Target, an S24/S26 family peptidase from a Dehalococcoidia bacterium: MVREASAGIPPAAAPLLQRRVALRPTWLPVMGESMGRTIRGGSDVLVAAAEEPRFGEVWAFCNAAGVLVVHRFARCRQGAYYFQGDAHWPDPPVPRAWLVGRVLRVRSGGRERSLGGRDRLVGGLRLLLRRNARALARRLGLRRVRDSAMVFIHRR

Starting design, a 67-residue minibinder: MTPDERLVDIFVETIREQLRAGRPTWRSIAEALIAEIERRAEGGSPGQRAAARRFVRRIREALRRAR

The two are predicted to dock like this:
């Protein structure tokens, strides 16, 4: 539970984005490089309403700082949703009220492609490998990997 | 156009559309969004505060046009 910019309040934008996306799939801009090659900065993503995230799917959600984030879904535990960007460390827990929708397509440089079952499978495998690598590094005392994993693990 | 400006465009468009469609709860949603933008701009740089004022004006205009 890292405190972001002392906001601490769920973003007011989440209900607006949820309702807009529920009306129709909506192209939203991607900020940053946290999804690596899966979604480069400067891309747009098509977000559509969906009921529940499934392991390995890419979703848009608002974080505690009120920023729209596009990351890969790892798991739900006790009503909290856990995400991680493909090139980023895990996010703090996300309440359901902050979820916006599932990313179906990516548009970059005039090219558009779907995030289908293959992306979900490969992305999911990456999530598992990174989670296991962090757990192993913690058991072996490796500081560099441990710093990110320790923040996540110790704050559970 | 910055990603934040594009998001504000989407917000303004959606607010106008929904108020025109007779859904007044979007007025409360718009007001909550304004409050959030203003809150985040507190302690921000002069540029951040100026951008926030521009965004809030655009949202308020959408609310006025829907009267």
């Amino acid at each position: 539970m890292v405190r972001e910019a002392s906001a601490g309040i769920p973003p007011a934008a989440a209900p607006l984005l949820q309702r807009r996306v529920a009306l129709r799939p909506t192209w939203l801009p991607v900020m940053g490089e946290s999804m690596g090659r899966t979604i480069r900065g400067g891309s747009d993503v098509l977000v559509a309403a969906a009921e529940e995230p499934r392991f390995g799917e890419v979703w848009a959600f608002c974080n505690a700082a009120g920023v729209l984030v596009v990351h890969r879904f790892a798991r739900c535990r006790q009503g909290a949703y856990y995400f991680q960007g493909d090139a980023h460390w895990p996010d703090p827990p996300v309440p359901r009220a902050w979820l916006v929708g599932r990313v179906l397509r990516v548009r970059s440089g005039g090219r558009e492609r779907s995030l289908g079952g293959r992306d979900r499978l490969v992305g999911g495998l990456r999530l598992l490998l990174r989670r296991n690598a962090r757990a192993l590094a913690r058991r072996l005392g490796l500081r560099r990997v441990r710093d990110s994993a320790m923040v996540f693990i110790h704050r559970r | 156009m910055t990603p934040d400006e594009r998001l504000v465009d989407i917000f303004v468009e959606t607010i106008r559309e929904q108020l025109r469609a007779g859904r007044p709860t979007w007025r409360s949603i718009a007001e909550a969004l304004i409050a959030e933008i203003e809150r985040r701009a507190e302690g921000g740089s002069p540029g951040q505060r100026a951008a926030a004022r521009r965004f809030v004006r655009r949202i308020r205009e959408a609310l006025r046009r829907a009267r």

The binder lays its first two helices against a helical stretch of the target, where nonpolar A12, A13, L16 and L17 sit beside positively charged R19, R20 and R24. The start of helix 1 reaches target P29 and D44 on nearby strands. From here on, residues belong to the binder unless marked as the target's. All structures and outcomes are computed predictions, not measurements. Each round alters the current lead, initially the starting design, and is compared with it.

Q: R6, E13 and E17 form salt bridges with target D44, R20 and R24, respectively. Is R6K/E13L/E17P likely to gain or lose affinity?

A: Likely to lose affinity. No reliable binding pose emerges. Lysine keeps its charge, but both acids disappear, and proline may disrupt helix 1.

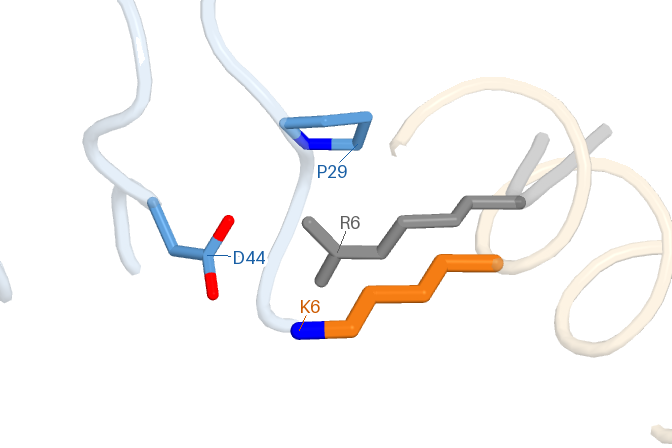
R6K overlaid on the earlier pose near target P29 and D44, with the old side chain gray, the new one orange and target residues blue. The close-ups each come from a single predicted structure, whose polar contacts are dashed; a bond that most other predictions lack is treated as absent in the text.

Q: L7 rests on target P29, T14 hydrogen-bonds to target R20, and Q48 has no steady contact. How would you describe the impact of L7I/T14V/Q48R on binding?

A: Strongly positive, most likely, and this becomes the current lead. I7 keeps target P29, V14 nestles against target L16, R19 and R20, and R48 makes no lasting contact. The binder shifts, bringing L33 onto target A12 and L16 and breaking E17's salt bridge. Valine plausibly suits the leucine and the arginines' hydrocarbon stems better than threonine, though its contribution is not isolated.

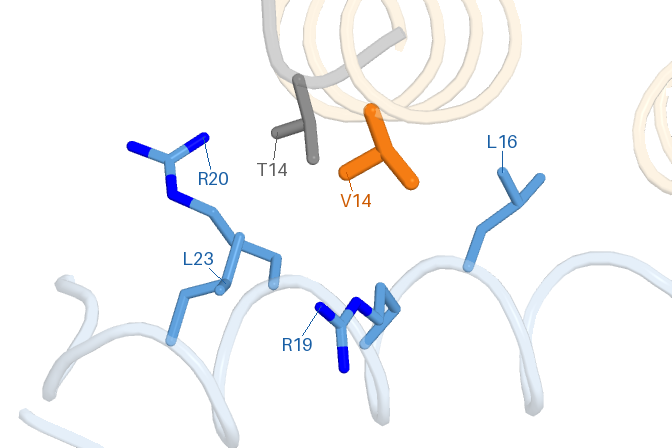
T14V beside target L16, R19, R20 and L23.

Q: F11 covers target A13, L16 and L17, E36 touches target P11 and hydrogen-bonds to target A12's backbone, and R39 has no steady partner. Is F11E/E36S/R39K likely to strengthen binding?

A: No, it probably weakens it greatly. E11 retains only target L16, and S36 loses its predecessor's contacts. Placing a charge on this nonpolar patch is probably costly.

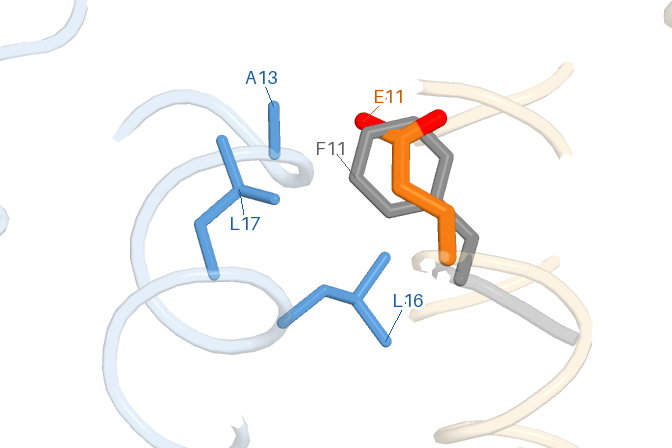
F11E beside target A13, L16 and L17.

Q: V14 sits against target L16, R19 and R20, E17 grazes target L23, and Q18 lies along target R19. Should V14D/E17M/Q18W gain or lose affinity?

A: It is likely to lose a great deal, and no dependable pose is found. Despite the nearby arginines, aspartate may be too buried at position 14, and tryptophan may crowd position 18.

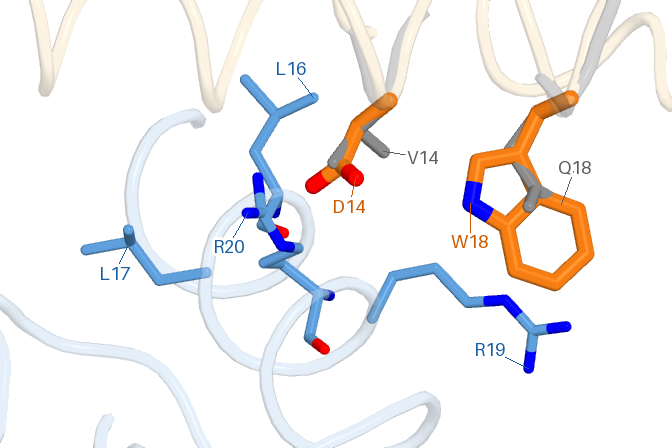
V14D and Q18W overlaid on the earlier pose, near target L16, R19 and R20.

Q: I10 leans on target R20, E13 forms a salt bridge with it, and A35 has no steady contact. What impact does I10L/E13K/A35V have on binding?

A: Strongly negative, most likely. The complex cannot be modelled with confidence. Lysine at 13 would repel target R20, a more obvious liability than either nonpolar replacement.

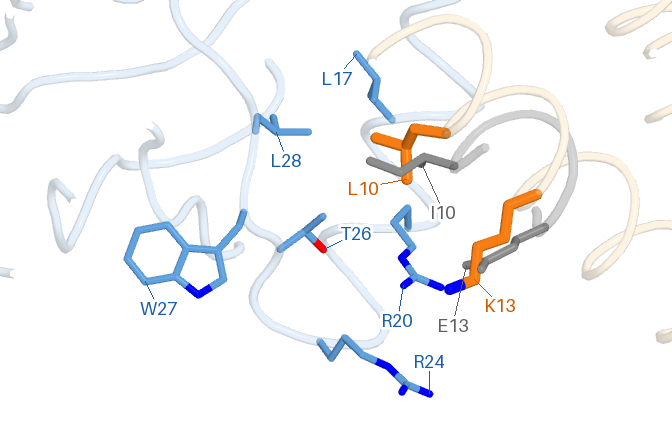
I10L and E13K near target L17, R20 and R24.

Q: E13 pairs with target R20, L33 touches target A12 and L16, and R40 hydrogen-bonds to target A65's backbone. Is E13D/L33E/R40F likely to strengthen binding?

A: No, it probably weakens it sharply, leaving no convincing pose. Aspartate has a shorter reach, glutamate brings charge to a nonpolar surface, and phenylalanine cannot donate arginine's hydrogen bond. Any of these could contribute.

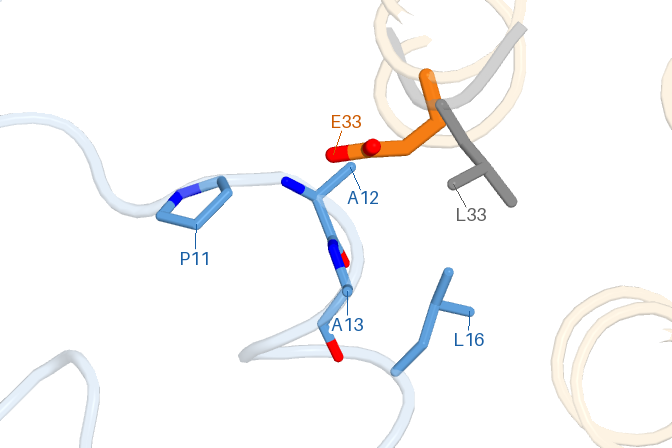
L33E overlaid on the earlier pose, near target A12, A13 and L16.

Q: Q18 touches target R19, L33 meets target A12 and L16, and E36 contacts target P11 and A12. Is Q18Y/L33W/E36V likely to gain or lose affinity?

A: Likely to lose heavily. The binder's placement becomes uncertain. Tryptophan may be too bulky against the target helix, and valine cannot make E36's hydrogen bond.

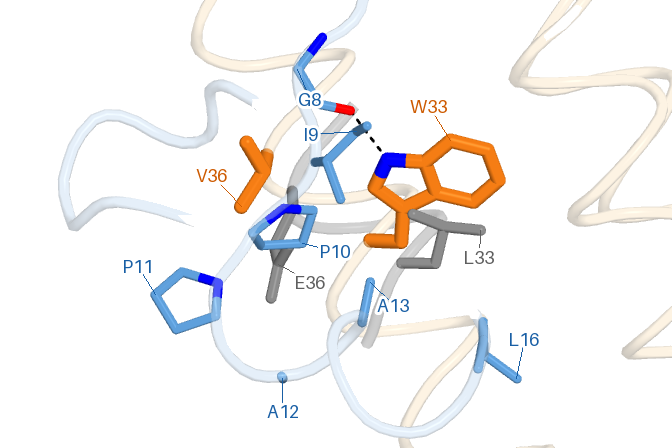
L33W and E36V near target P11, A12 and L16.

Q: R6 pairs with target D44, while W26 and I29 cover target P15 and L16, with W26 also reaching target R19. How would you describe the impact of R6Q/W26P/I29V?

A: Very negative, most likely, with no trustworthy pose. Glutamine gives up the charge pair, and the other replacements shrink the nonpolar face of helix 2.

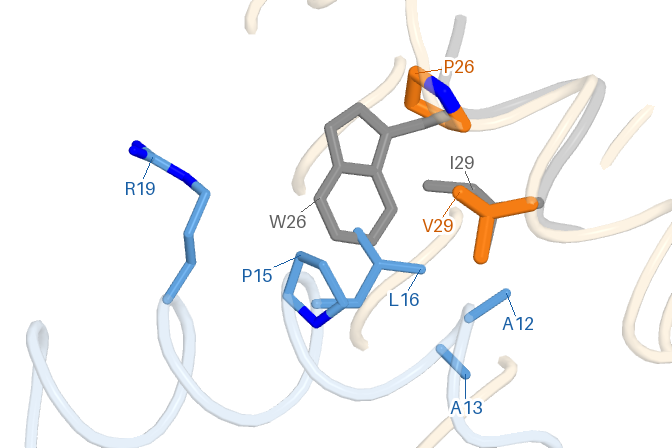
I29V and W26P near target P15, L16 and R19.

Q: R6 contacts target P29 and D44, I10 rests on target R20, and A32 skims target A12. Is R6V/I10Y/A32F likely to strengthen binding?

A: No, it probably weakens it considerably. The binder finds no clear seat. Valine cannot pair with target D44, and the two rings may demand more room than is available.

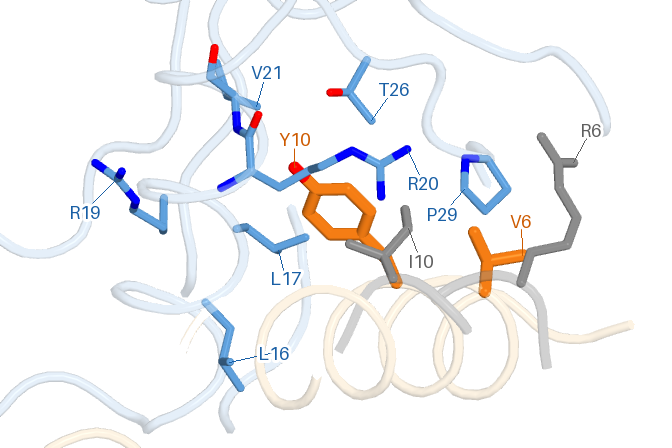
I10Y and R6V overlaid on the earlier pose, near target R20 and P29.

Q: E13 pairs with target R20, V14 touches target L16, R19 and R20, and W26 spans target P15, L16 and R19. Should E13Q/V14T/W26D gain or lose affinity?

A: A large loss is likely. Q13 only brushes target R20, and L33 leaves target L16 as the binder shifts. Yet T14 hydrogen-bonds to target R20, D26 pairs with target R19, and E17 pairs with target R20 and R24. These polar gains apparently cannot repay the lost nonpolar contact and E13's salt bridge.

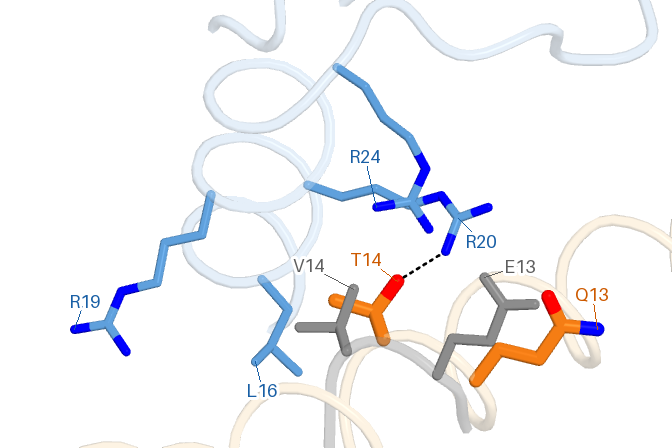
V14T and E13Q near target L16, R19, R20 and R24.

Q: D4 grazes target M31, E13 pairs with target R20, and E36 hydrogen-bonds to target A12's backbone. What impact does D4K/E13R/E36M have on binding?

A: Strongly negative, most likely, and no reliable complex forms in the model. As in round 5, a positive residue at 13 would face target R20. Methionine also forfeits the hydrogen bond.

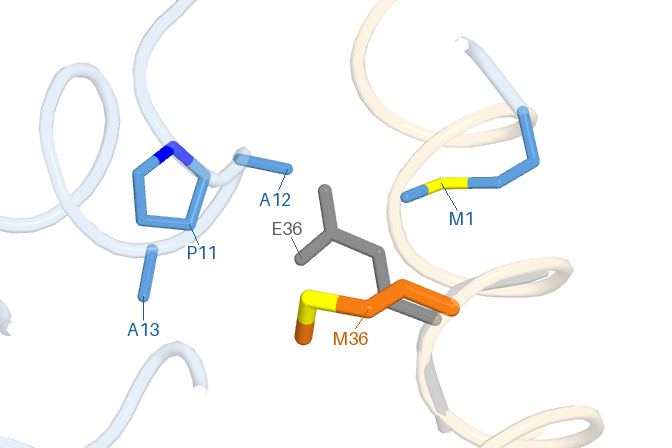
E36M overlaid on the earlier pose, near target P11, A12 and A13.

Q: F11 and V14 flank target L16, and R40 hydrogen-bonds to target A65's backbone. Is F11Y/V14P/R40T likely to strengthen binding?

A: No, it probably weakens it greatly. The pose is unresolved. Proline may distort helix 1 in the middle of the interface, while tyrosine adds a hydroxyl to a greasy patch.

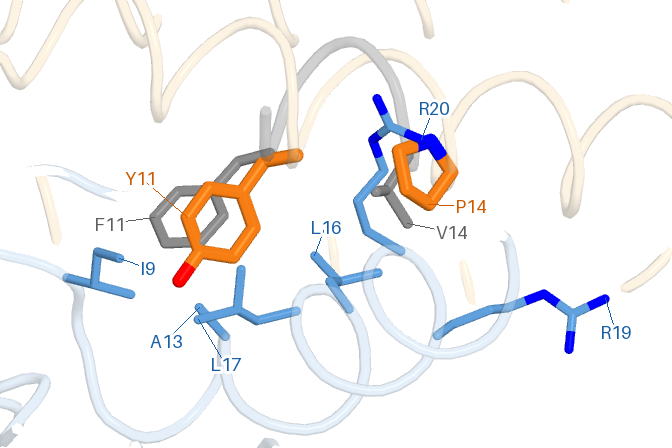
F11Y and V14P near target A13, L16, L17 and R20.

Q: D4 lightly touches target M31, R6 contacts target P29 and D44, and I29 rests on target P15 and L16. Is D4P/R6L/I29Q likely to gain or lose affinity?

A: Likely to lose substantially. P4 has no steady contact, L6 keeps target P29 without the salt bridge, and Q29 only skims target P15. The binder shifts, and L33 leaves target L16. Losing both a charge pair and cover over that leucine may explain the drop.

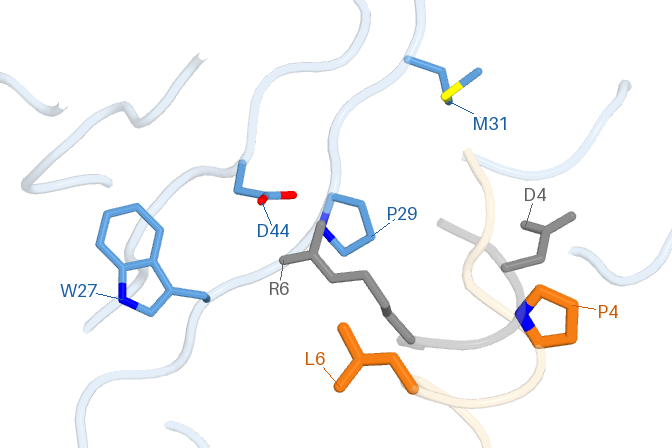
R6L and D4P near target P29, M31 and D44.

Q: F11 covers target A13, L16 and L17, W26 spans target P15, L16 and R19, and G47 has no steady contact. How would you describe the impact of F11L/W26Y/G47E?

A: Positive, most likely, and this becomes the current lead. L11 keeps all three partners, Y26 keeps target L16 and R19, and E47 makes no lasting contact. The binder shifts: D4 and I7 reach target I9, I7 meets target L68, and R6 escapes the like charge of target R107, although L33 leaves target L16. Smaller side chains that still offer nonpolar surface may allow a better fit, but no single replacement can be credited.

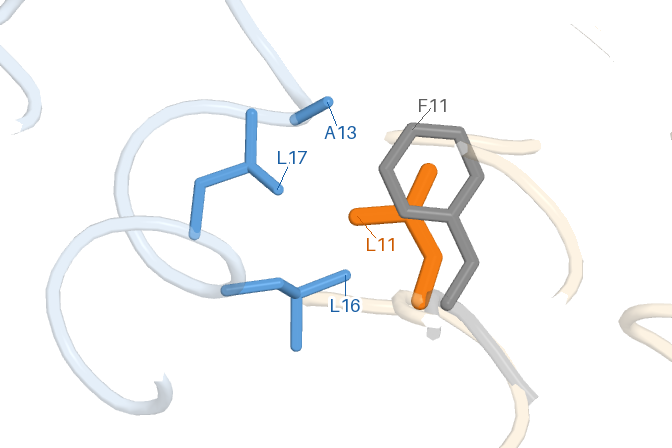
F11L beside target A13, L16 and L17.

Q: R6 pairs with target D44, L33 now touches target P10, A12 and A13, and A52 grazes target A7. Is R6D/L33D/A52M likely to strengthen binding?

A: No, it probably weakens it severely, and no credible pose remains. D6 would repel target D44, and D33 would set a charge against nonpolar residues.

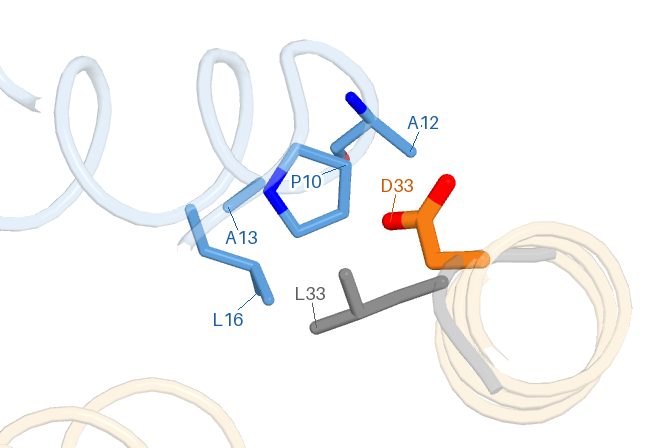
L33D overlaid on the earlier pose, near target P10, A12 and A13.

Q: I10 leans on target R20, I29 on target P15 and L16, and I37 on target P10. Should I10R/I29D/I37E gain or lose affinity?

A: It is likely to lose a great deal. R10 only brushes target T26, W27 and L28, and E37 hardly reaches target P10. D29 still touches target L16 and pairs with target R19, while E17 takes over target R20 from E13. Again, new salt bridges seem poor compensation for nonpolar contact.

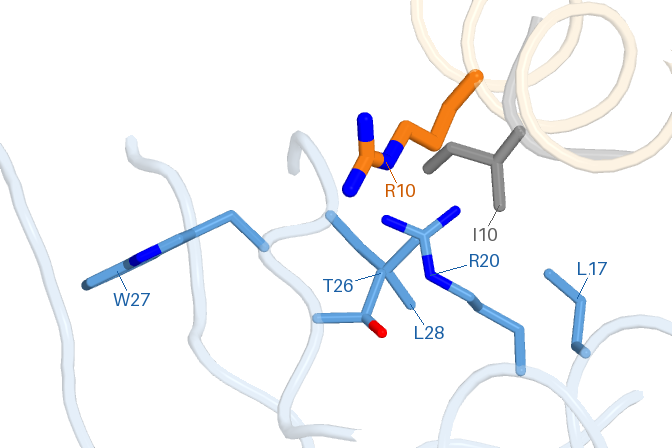
I10R near target R20, T26, W27 and L28.

Q: I7 touches target I9, P29 and L68, L11 covers target A13, L16 and L17, and E17 again pairs with target R24. What impact does I7L/L11F/E17R have on binding?

A: Strongly negative, most likely, with no dependable pose. L7 and F11 both occur in the starting design, so suspicion falls on R17 repelling target R24, though the reversions may also cost something.

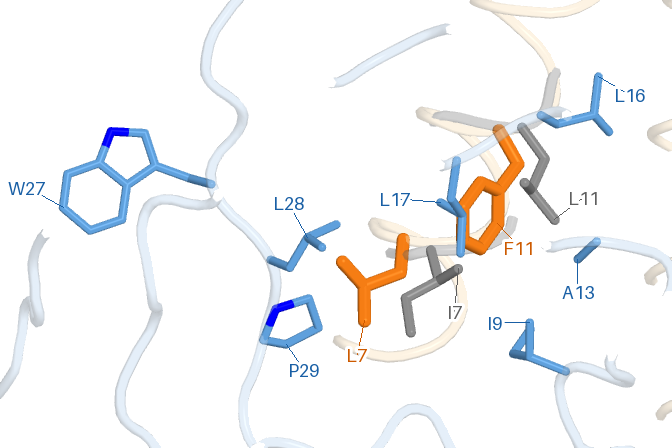
I7L and L11F overlaid on the earlier pose, near target I9, L16, L17 and P29.

Q: P3 rests on target P29 and M31, V14 on target L16, R19 and R20, and I29 on target P15 and L16. Is P3I/V14G/I29N likely to strengthen binding?

A: No, it probably weakens it. I3 keeps both partners, but G14 only grazes target R20, and N29 retains just target L16. E13's salt bridge breaks, though Y26 gains a hydrogen bond to target L16's backbone. Glycine probably leaves a gap and loosens the helix.

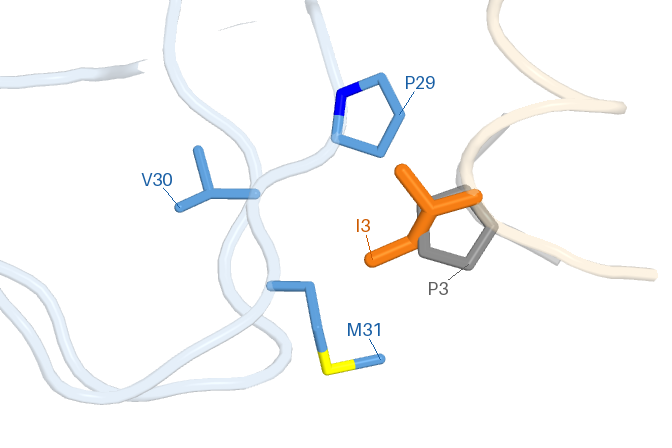
P3I beside target P29, V30 and M31.

Q: D4 touches target I9, V8 grazes it, and R48 skims target A5, S6 and A7. Is D4Q/V8Q/R48M likely to gain or lose affinity?

A: Likely neither; affinity probably holds, and the current lead stays. Q4 hydrogen-bonds to target S6 and touches target M31, Q8 makes only glancing contacts, and M48 forms a backbone hydrogen bond with target E4. I37 loses target P10. These peripheral positions appear tolerant.

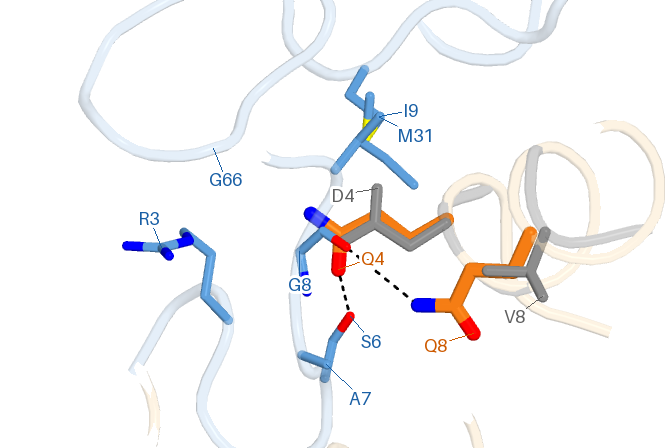
D4Q and V8Q near target S6, I9 and M31.

The best design comes from round 14 and carries L7I/T14V/Q48R along with F11L/W26Y/G47E. Its interface is modelled confidently, and it is predicted to bind far better than the starting design.

Final design: MTPDERIVDILVEVIREQLRAGRPTYRSIAEALIAEIERRAEGGSPERRAAARRFVRRIREALRRAR

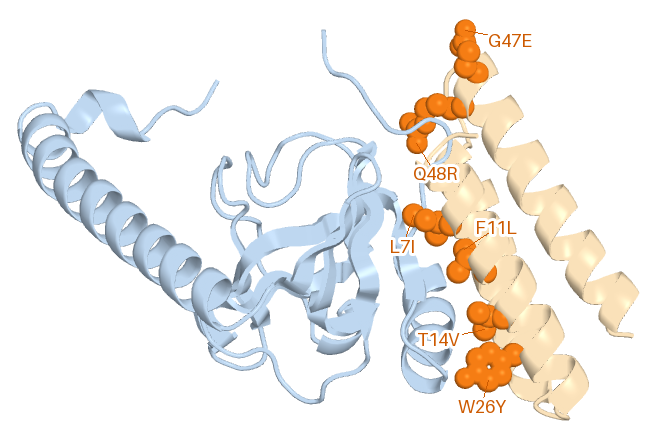
The whole final complex, with the target pale blue, the binder pale orange and side chains that differ from the start as orange spheres.

The predictions favor a nonpolar core around target L16, built from L11, V14, I15 and I29, with an aromatic residue at 26 and I10 against target R20. I7 extends this surface to target I9, P29 and L68, while L33 and I37 cover target P10. Medium-sized aliphatic side chains recur throughout.

Around that core, they favor complementary charges: R6 for target D44, E13 for target R20 and, less consistently, E17 for target R24. E36 and R40 stay in every lead, with R40 hydrogen-bonding to the target's backbone. Positions 4, 8 and 48 seem more forgiving.

The predictions argue against charges in the core, even ones that form salt bridges, and against positive residues facing the target's arginines. Prolines within the contacting helices, glycine at 14 and bulky rings at 10, 18, 32 or 33 also accompany predicted losses. Because every round combines three replacements, these preferences are inferred from patterns across the variants.